# Substitutions in a nanobody modelled against a Micrococcales toxin

The target is a toxin from Micrococcales.

Target sequence: MSITWSSAAGKHGIARDEVIFAMSRAHLVVDPFGPRRAGRLRPPALYIGPSRSGTLEILAMHEPPRHIFVFHVMRLRHSTAAAVGYEGEGT

Starting nanobody, numbered sequentially along its chain: QVQLQESGGGLVQAGGSLRLSCAASGYTSSINNMGWYRQAPGKEREFVAAINRGGPTGYADSVKGRFTISRDNAKNTVYLQMNSLKPEDTAVYYCAARVFLSTTSPYWGQGTQVTVSS

A model of the two together, with the target as the first chain:
Amino acid sequence: MSITWSSAAGKHGIARDEVIFAMSRAHLVVDPFGPRRAGRLRPPALYIGPSRSGTLEILAMHEPPRHIFVFHVMRLRHSTAAAVGYEGEGT
Amino acid sequence: QVQLQESGGGLVQAGGSLRLSCAASGYTSSINNMGWYRQAPGKEREFVAAINRGGPTGYADSVKGRFTISRDNAKNTVYLQMNSLKPEDTAVYYCAARVFLSTTSPYWGQGTQVTVSS
Repeated sequence: MSITWSSAAGKHGIARDEVIFAMSRAHLVVDPFGPRRAGRLRPPALYIGPSRSGTLEILAMHEPPRHIFVFHVMRLRHSTAAAVGYEGEGT
Repeated sequence: QVQLQESGGGLVQAGGSLRLSCAASGYTSSINNMGWYRQAPGKEREFVAAINRGGPTGYADSVKGRFTISRDNAKNTVYLQMNSLKPEDTAVYYCAARVFLSTTSPYWGQGTQVTVSS
């Protein structure tokens, strides 16, 4: 498993080790999440998972067989939770 | 190394109910997330519902309040209870299982047809 990161993934100050923990312990994974975005080969995956910074929402491109590109990380927003009907921790 | 078998699809009138089952076999101890997706003719496969091994669930907005996902860990089986069915729910329903440490791709079942007539 290899992971790469966009510059935007660091925008909200959440450390990469926190993101990896949140993905490994995810409360919910939705893949595919939504339609393909313009210029992308596949829809993204959504992870909702725990961290010491609170519950996170994480968007990543899954690039089979063993590569993940993380391009969005922040604390879980109500709109994201609502989009997937998630009512667990962090809502 | 994980096989998924869906069952319970069929023809039902609008307002009716169906219960889908997805039985997992093979290397099932590593499955941490299971879910249901659907694909209608001419559309992309879309998320319906997901459940984590620990219990948390999620639902697409279009099915909230009508569909319920549940899990029997002893049987390695996930269920989708579909109530108040609408013609718009007509699709092939696919079970997916995710093994965190193995691959980025989920394992998929073969699909089961659900047809809702008016």

All structures and binding effects described here are computed, not measured.

Trial 1. Changing the binder's Thr104 to Asp, in CDR3, is predicted to strengthen binding. Threonine lies against the target's Met1, His62, Arg66 and Ile68 and hydrogen-bonds to His62 and Pro65, whereas aspartate only grazes Arg42. The benefit may arise elsewhere, as binder Thr103, Pro106 and Trp108 gain contacts with target Arg66, Asp31 and Pro32, respectively. This design becomes the incumbent, the best so far.

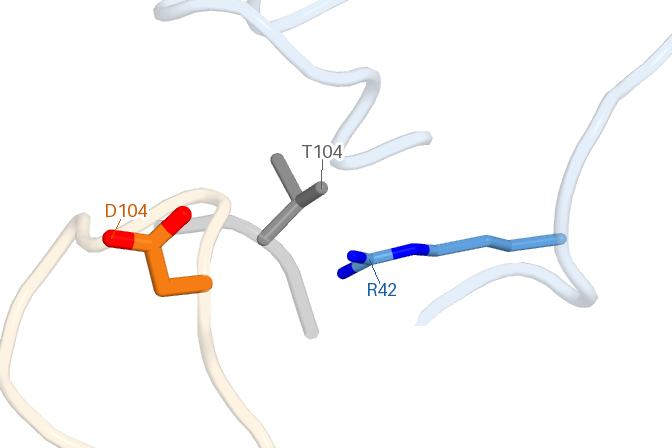
Thr104 to Asp near target Arg42, with the old binder overlaid on the new pose, the old side chain gray, the new one orange and the target residue blue. Only one of the repeated predictions is pictured each time, with dashes for its possible hydrogen bonds; the discussion ignores those that don't recur across predictions.

Trial 2. Thr57 to Ile, in CDR2, is strongly disfavored by the calculation. Threonine only brushes the target's Leu28, Gly85 and Tyr86. With isoleucine the binder cannot be placed reliably, so contacts do not explain the loss.

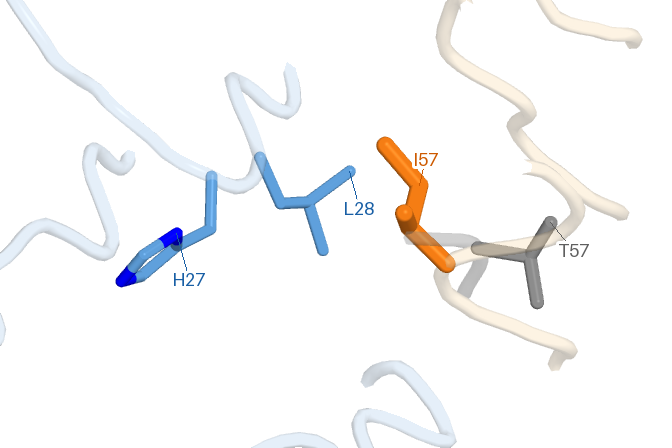
Thr57 to Ile, with target His27 and Leu28.

Trial 3. Phe100 to Leu, Thr103 to Val and Ser105 to Glu, all in CDR3, together come out ahead in the prediction. The pose shifts, and position 100 moves from target Ser24 to Arg25. Position 103 trades hydrogen bonds to target Arg42 and Arg66 for largely nonpolar contact with Met1, Met23, Ser24 and Ile68. Glu105 forms a salt bridge with target Arg42, which serine hardly reaches, although it also approaches the like-charged Asp31. This trial alone cannot apportion the credit, and all three substitutions are carried forward.

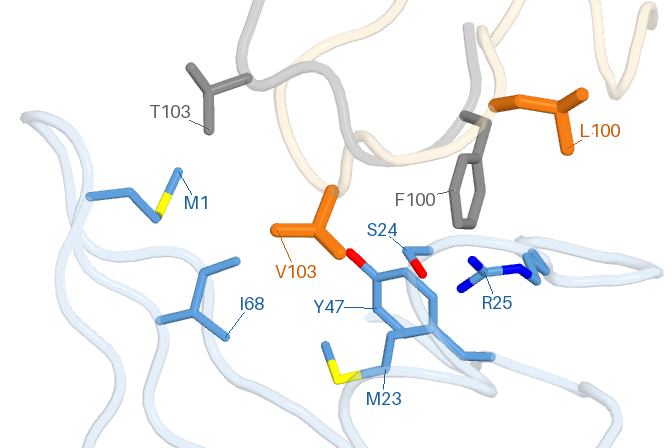
Thr103 to Val and Phe100 to Leu, overlaid in the new pose, with target Met1, Met23, Ser24, Arg25 and Ile68.

Trial 4. Glu105 to Leu is predicted to weaken binding relative to the new incumbent. Leucine rests against the target's Arg42 and Pro64 but cannot pair with the arginine's charge. The salt bridge appears to be worth more than relief from repulsion by target Asp31.

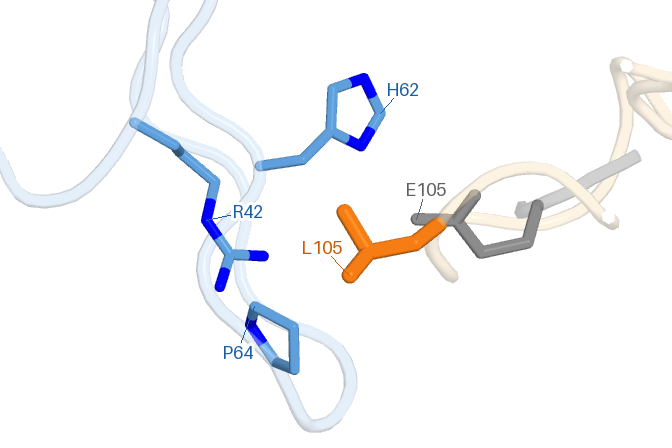
Glu105 to Leu, with target Arg42, His62 and Pro64.

Trial 5. Pro56 to Lys, in CDR2, comes out far behind in the prediction. Lysine keeps proline's contacts with target His27 and Tyr86 but loses Gly88, and the backbone hydrogen bond between binder Thr57 and target Glu87 disappears. Proline's ring restricts the backbone and may hold CDR2 in a shape that suits this surface.

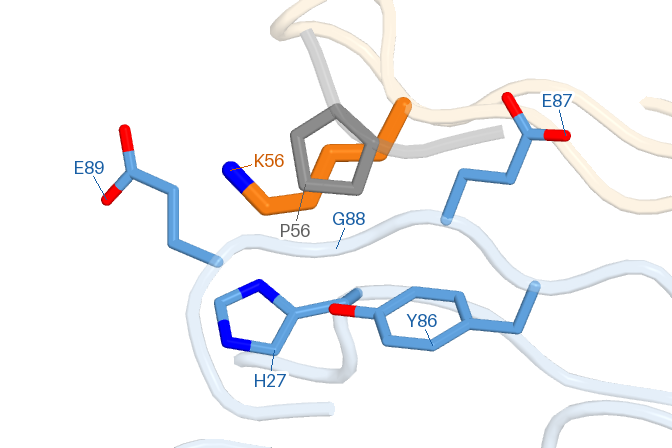
Pro56 to Lys, with target His27 and Tyr86 through Glu89.

Trial 6. Pro56 to Leu is predicted to weaken binding sharply. Leucine retains target Tyr86 and Gly88 but gives up His27, while binder Asn52 loses its hydrogen bond to target Ala26. Hydrophobic character alone seems unable to replace proline's shape.

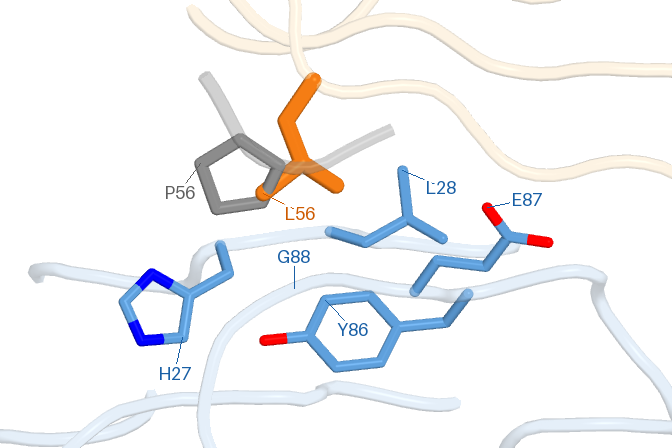
Pro56 to Leu, with target His27, Leu28, Tyr86 and Gly88.

Trial 7. Leu101 to Ile, in CDR3, is heavily disfavored by the calculation. Leucine lies against target Arg25 and shares a backbone hydrogen bond with Ser24. Isoleucine loses both and meets target Met1 instead. The side chains are equal in size, so branching closer to the backbone may be what disturbs the loop.

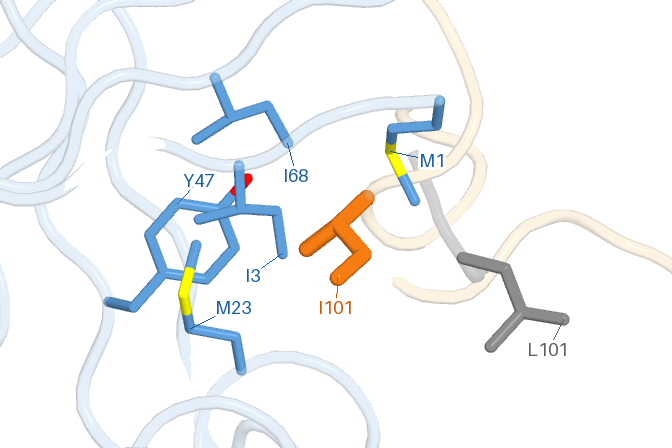
Leu101 to Ile, overlaid in the new pose, with target Met1, Ile3, Met23, Tyr47 and Ile68.

Trial 8. Reverting Val103 to Thr comes out behind in the prediction. In a shifted pose, threonine keeps target Met1 and Ile68 but exchanges Met23 and Ser24 for Arg66. Because a hydroxyl simply replaces a methyl group, this patch probably prefers a nonpolar side chain. The reversion also indicates that Val103 contributes to the gain in trial 3.

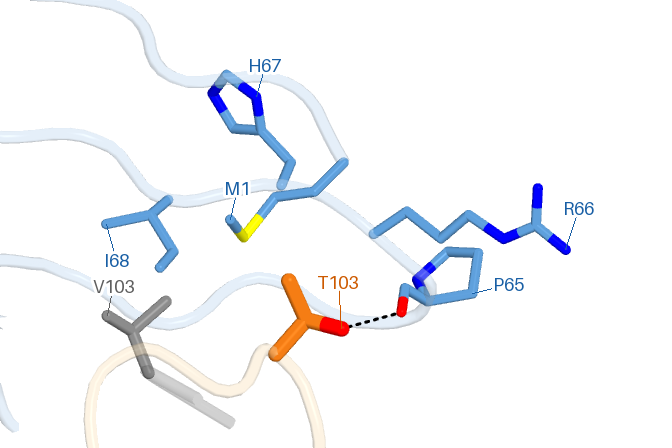
Val103 to Thr, overlaid in the new pose, with target Met1, Arg66 and Ile68.

Trial 9. Combining Pro56 to Leu, Leu100 to Pro and Leu101 to Tyr is predicted to weaken binding greatly. Leu56 keeps only target Gly88, Pro100 leaves Arg25 and skims Ser24, and Tyr101 meets Ile20 in place of Ser24 and Arg25. Leu56 is very costly alone in trial 6, so the effect of the CDR3 substitutions remains uncertain.

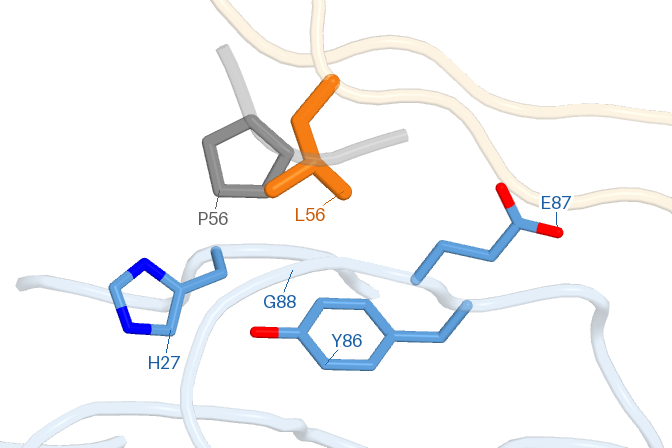
Pro56 to Leu, with target His27 and Tyr86 through Gly88.

Trial 10. Leu101 to Phe, Ser102 to Ile and Asp104 to Glu together come out level in the prediction. Phe101 preserves the backbone bond to target Ser24 and the contact with Arg25, and position 102 stays peripheral. Glu104 loses the salt bridge that Asp104 makes with target Arg66 in the incumbent. That bridge may be dispensable, although opposing effects could cancel. The incumbent is retained.

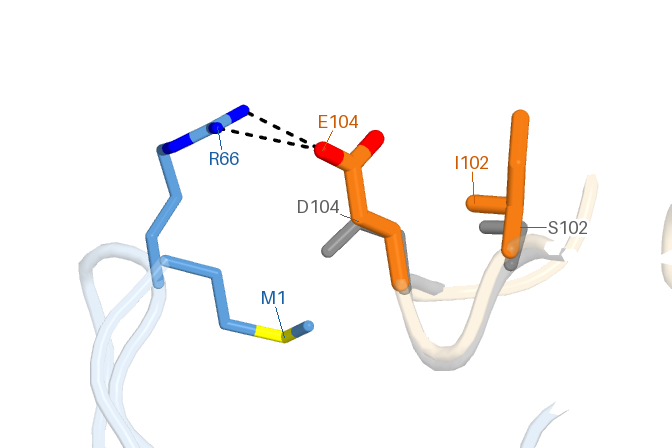
Asp104 to Glu and Ser102 to Ile, with target Met1 and Arg66.

Trial 11. Leu100 to Tyr is disfavored by the calculation. Tyrosine makes only glancing contact with target Ser24, and neither it nor binder Leu101 now rests against target Arg25. The larger ring may keep this part of CDR3 from settling along the arginine.

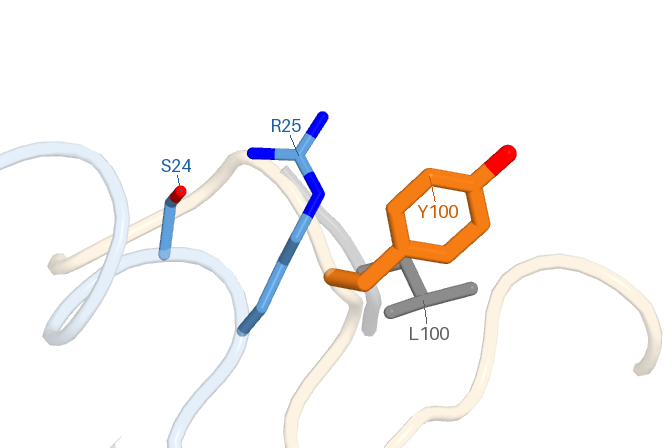
Leu100 to Tyr, with target Ser24 and Arg25.

Trial 12. Tyr59 to Trp, in CDR2, leaves predicted binding about the same. The hydrogen bond to target Val84 persists, while that to Gly85 is lost. These bonds join backbone to backbone, which may explain why the side chain matters little. Tyrosine stays in the incumbent.

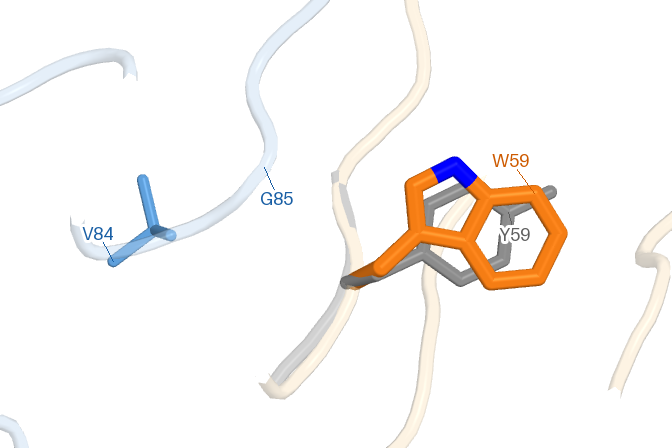
Tyr59 to Trp, with target Val84 and Gly85.

Trial 13. Arg98 to His, in CDR3, is predicted to weaken binding. Both residues contact target Val29, so the local picture offers no explanation. The cost may be indirect: despite new contacts elsewhere, binder Phe47 loses target Leu28, and binder Pro56 loses His27 and Tyr86.

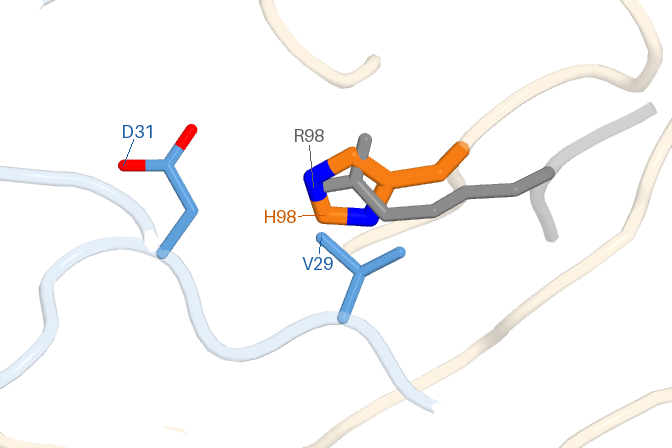
Arg98 to His, with target Val29 and Asp31.

Trial 14. Asn33 to Pro in CDR1, with Pro56 to His and Tyr59 to Ile in CDR2, falls far behind in the prediction. His56 and Ile59 keep their predecessors' partners, but Pro33, which cannot donate a hydrogen bond, loses the link to target Ala26 and lies against Val29. The pose shifts, and binder Asn32 also loses its bond to Ala26. No single substitution can be assigned the loss.

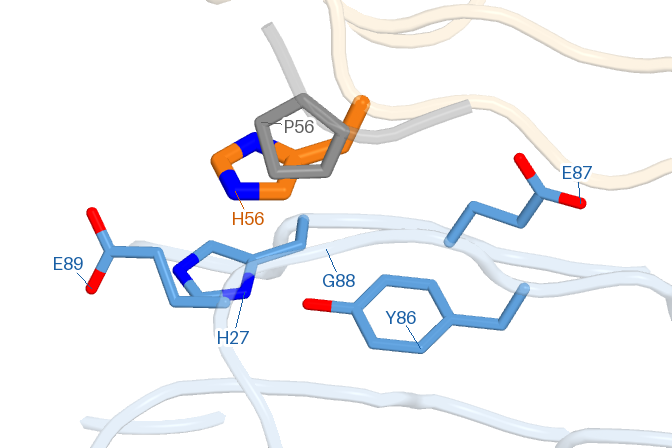
Pro56 to His, with target His27 and Tyr86 through Glu89.

Trial 15. Val103 to Gly is disfavored by the calculation. Valine's fit against target Met1, Met23, Ser24 and Ile68 gives way to faint contacts with Met1 and the stretch from His62 to Ile68, and the binder shifts. Together with trial 8, this suggests that the site rewards nonpolar bulk.

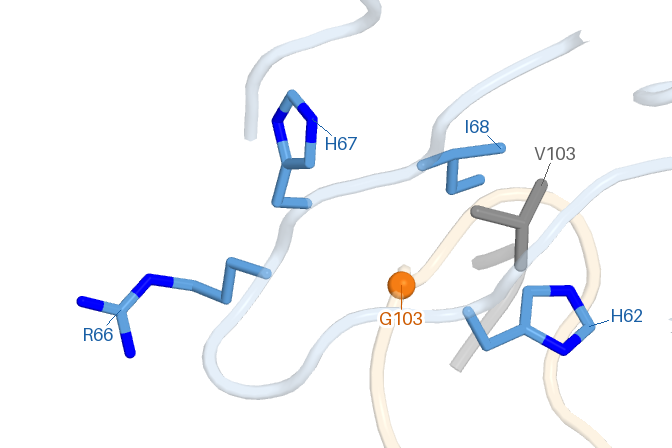
Val103 to Gly, overlaid in the new pose, with target His62, Arg66, His67 and Ile68.

Trial 16. Glu105 to Gly comes out behind in the prediction. The salt bridge to target Arg42 vanishes, glycine finds no lasting partner, and the pose changes. As with leucine here, loss of the charge pair is a plausible cause.

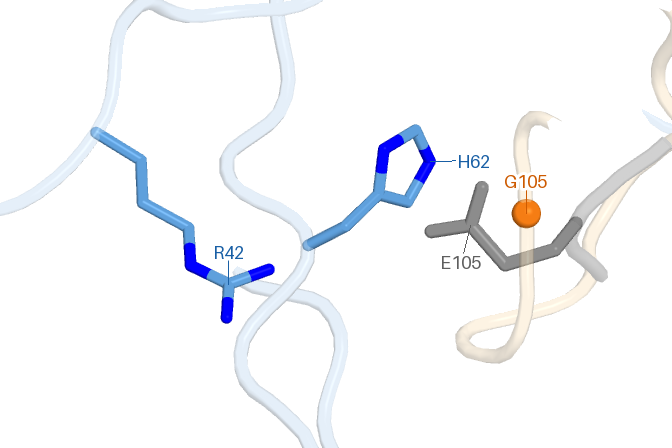
Glu105 to Gly, with target Arg42 and His62.

Trial 17. Asn33 to Gln is predicted to weaken binding. The longer amide touches target Leu28 and hydrogen-bonds to the backbone of Val29 instead of Ala26, while the binder's framework Tyr37 loses its own bond to Val29. Asparagine's shorter reach seems better matched to this stretch of backbone.

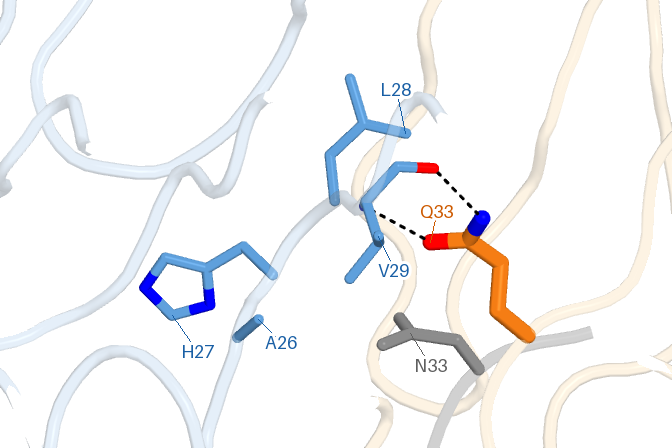
Asn33 to Gln, with target Ala26 through Val29.

Trial 18. Val99 to Leu, in CDR3, is favored by the calculation. Either residue only grazes target Ser24, so the contacts do not account for the gain, though an effect on loop shape is possible. The substitution is kept.

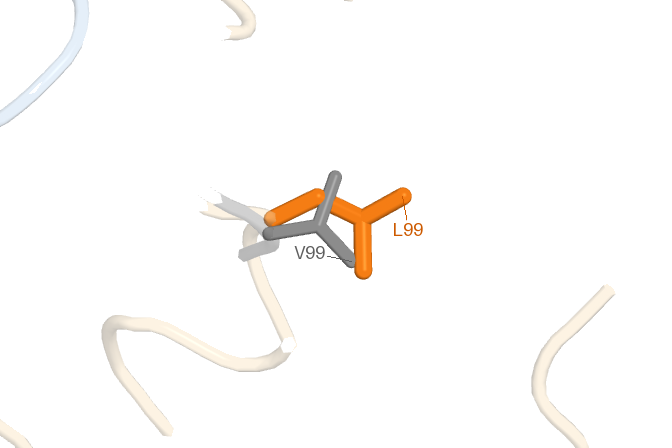
Val99 to Leu, with no target residue near enough to be drawn.

The best design overall carries Val99 to Leu, Phe100 to Leu, Thr103 to Val, Thr104 to Asp and Ser105 to Glu. It comes out far ahead of the starting nanobody in the prediction, and its interface is modelled with confidence.

Final sequence: QVQLQESGGGLVQAGGSLRLSCAASGYTSSINNMGWYRQAPGKEREFVAAINRGGPTGYADSVKGRFTISRDNAKNTVYLQMNSLKPEDTAVYYCAARLLLSVDEPYWGQGTQVTVSS

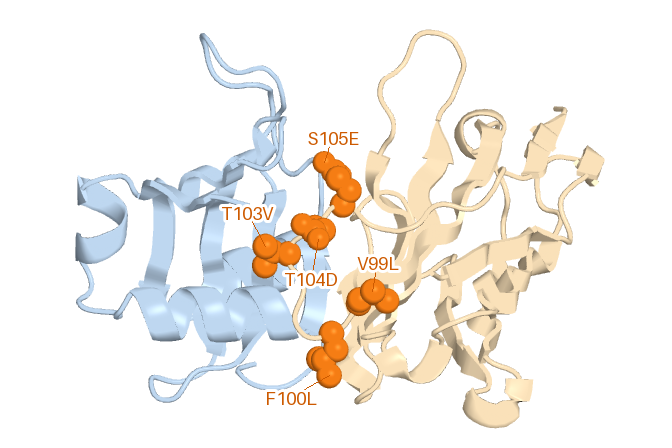
The whole final complex, with the target pale blue, the binder pale orange and side chains that differ from the start as orange spheres.

The predictions favor a binder that follows the target from Met23 to Val30 and also holds its Val84 to Gly88 segment. Binder Asn32, Asn33 and Asn52 hydrogen-bond to the backbone of target Ala26, while binder Thr57 and Tyr59 pair with the backbone of the second segment. Proline is preferred at position 56, where it spans target His27, Tyr86 and Gly88. From the framework, Tyr37 bonds to target Val29, Phe47 covers Leu28 and Val30, and Glu44 pairs with Arg36.

In CDR3, the calculations favor arginine at 98, leucine at 99, leucines at 100 and 101 along target Arg25, nonpolar valine at 103 against Met1, Met23 and Ile68, and an acidic residue at 105 facing Arg42. They tolerate Trp59, as well as Phe101, Ile102 and Glu104 as a set. They argue most strongly against replacing Pro56 or placing isoleucine at 57 or 101, and also disfavor a longer amide at 33, histidine at 98, tyrosine at 100, a polar or absent side chain at 103, and loss of the charge at 105.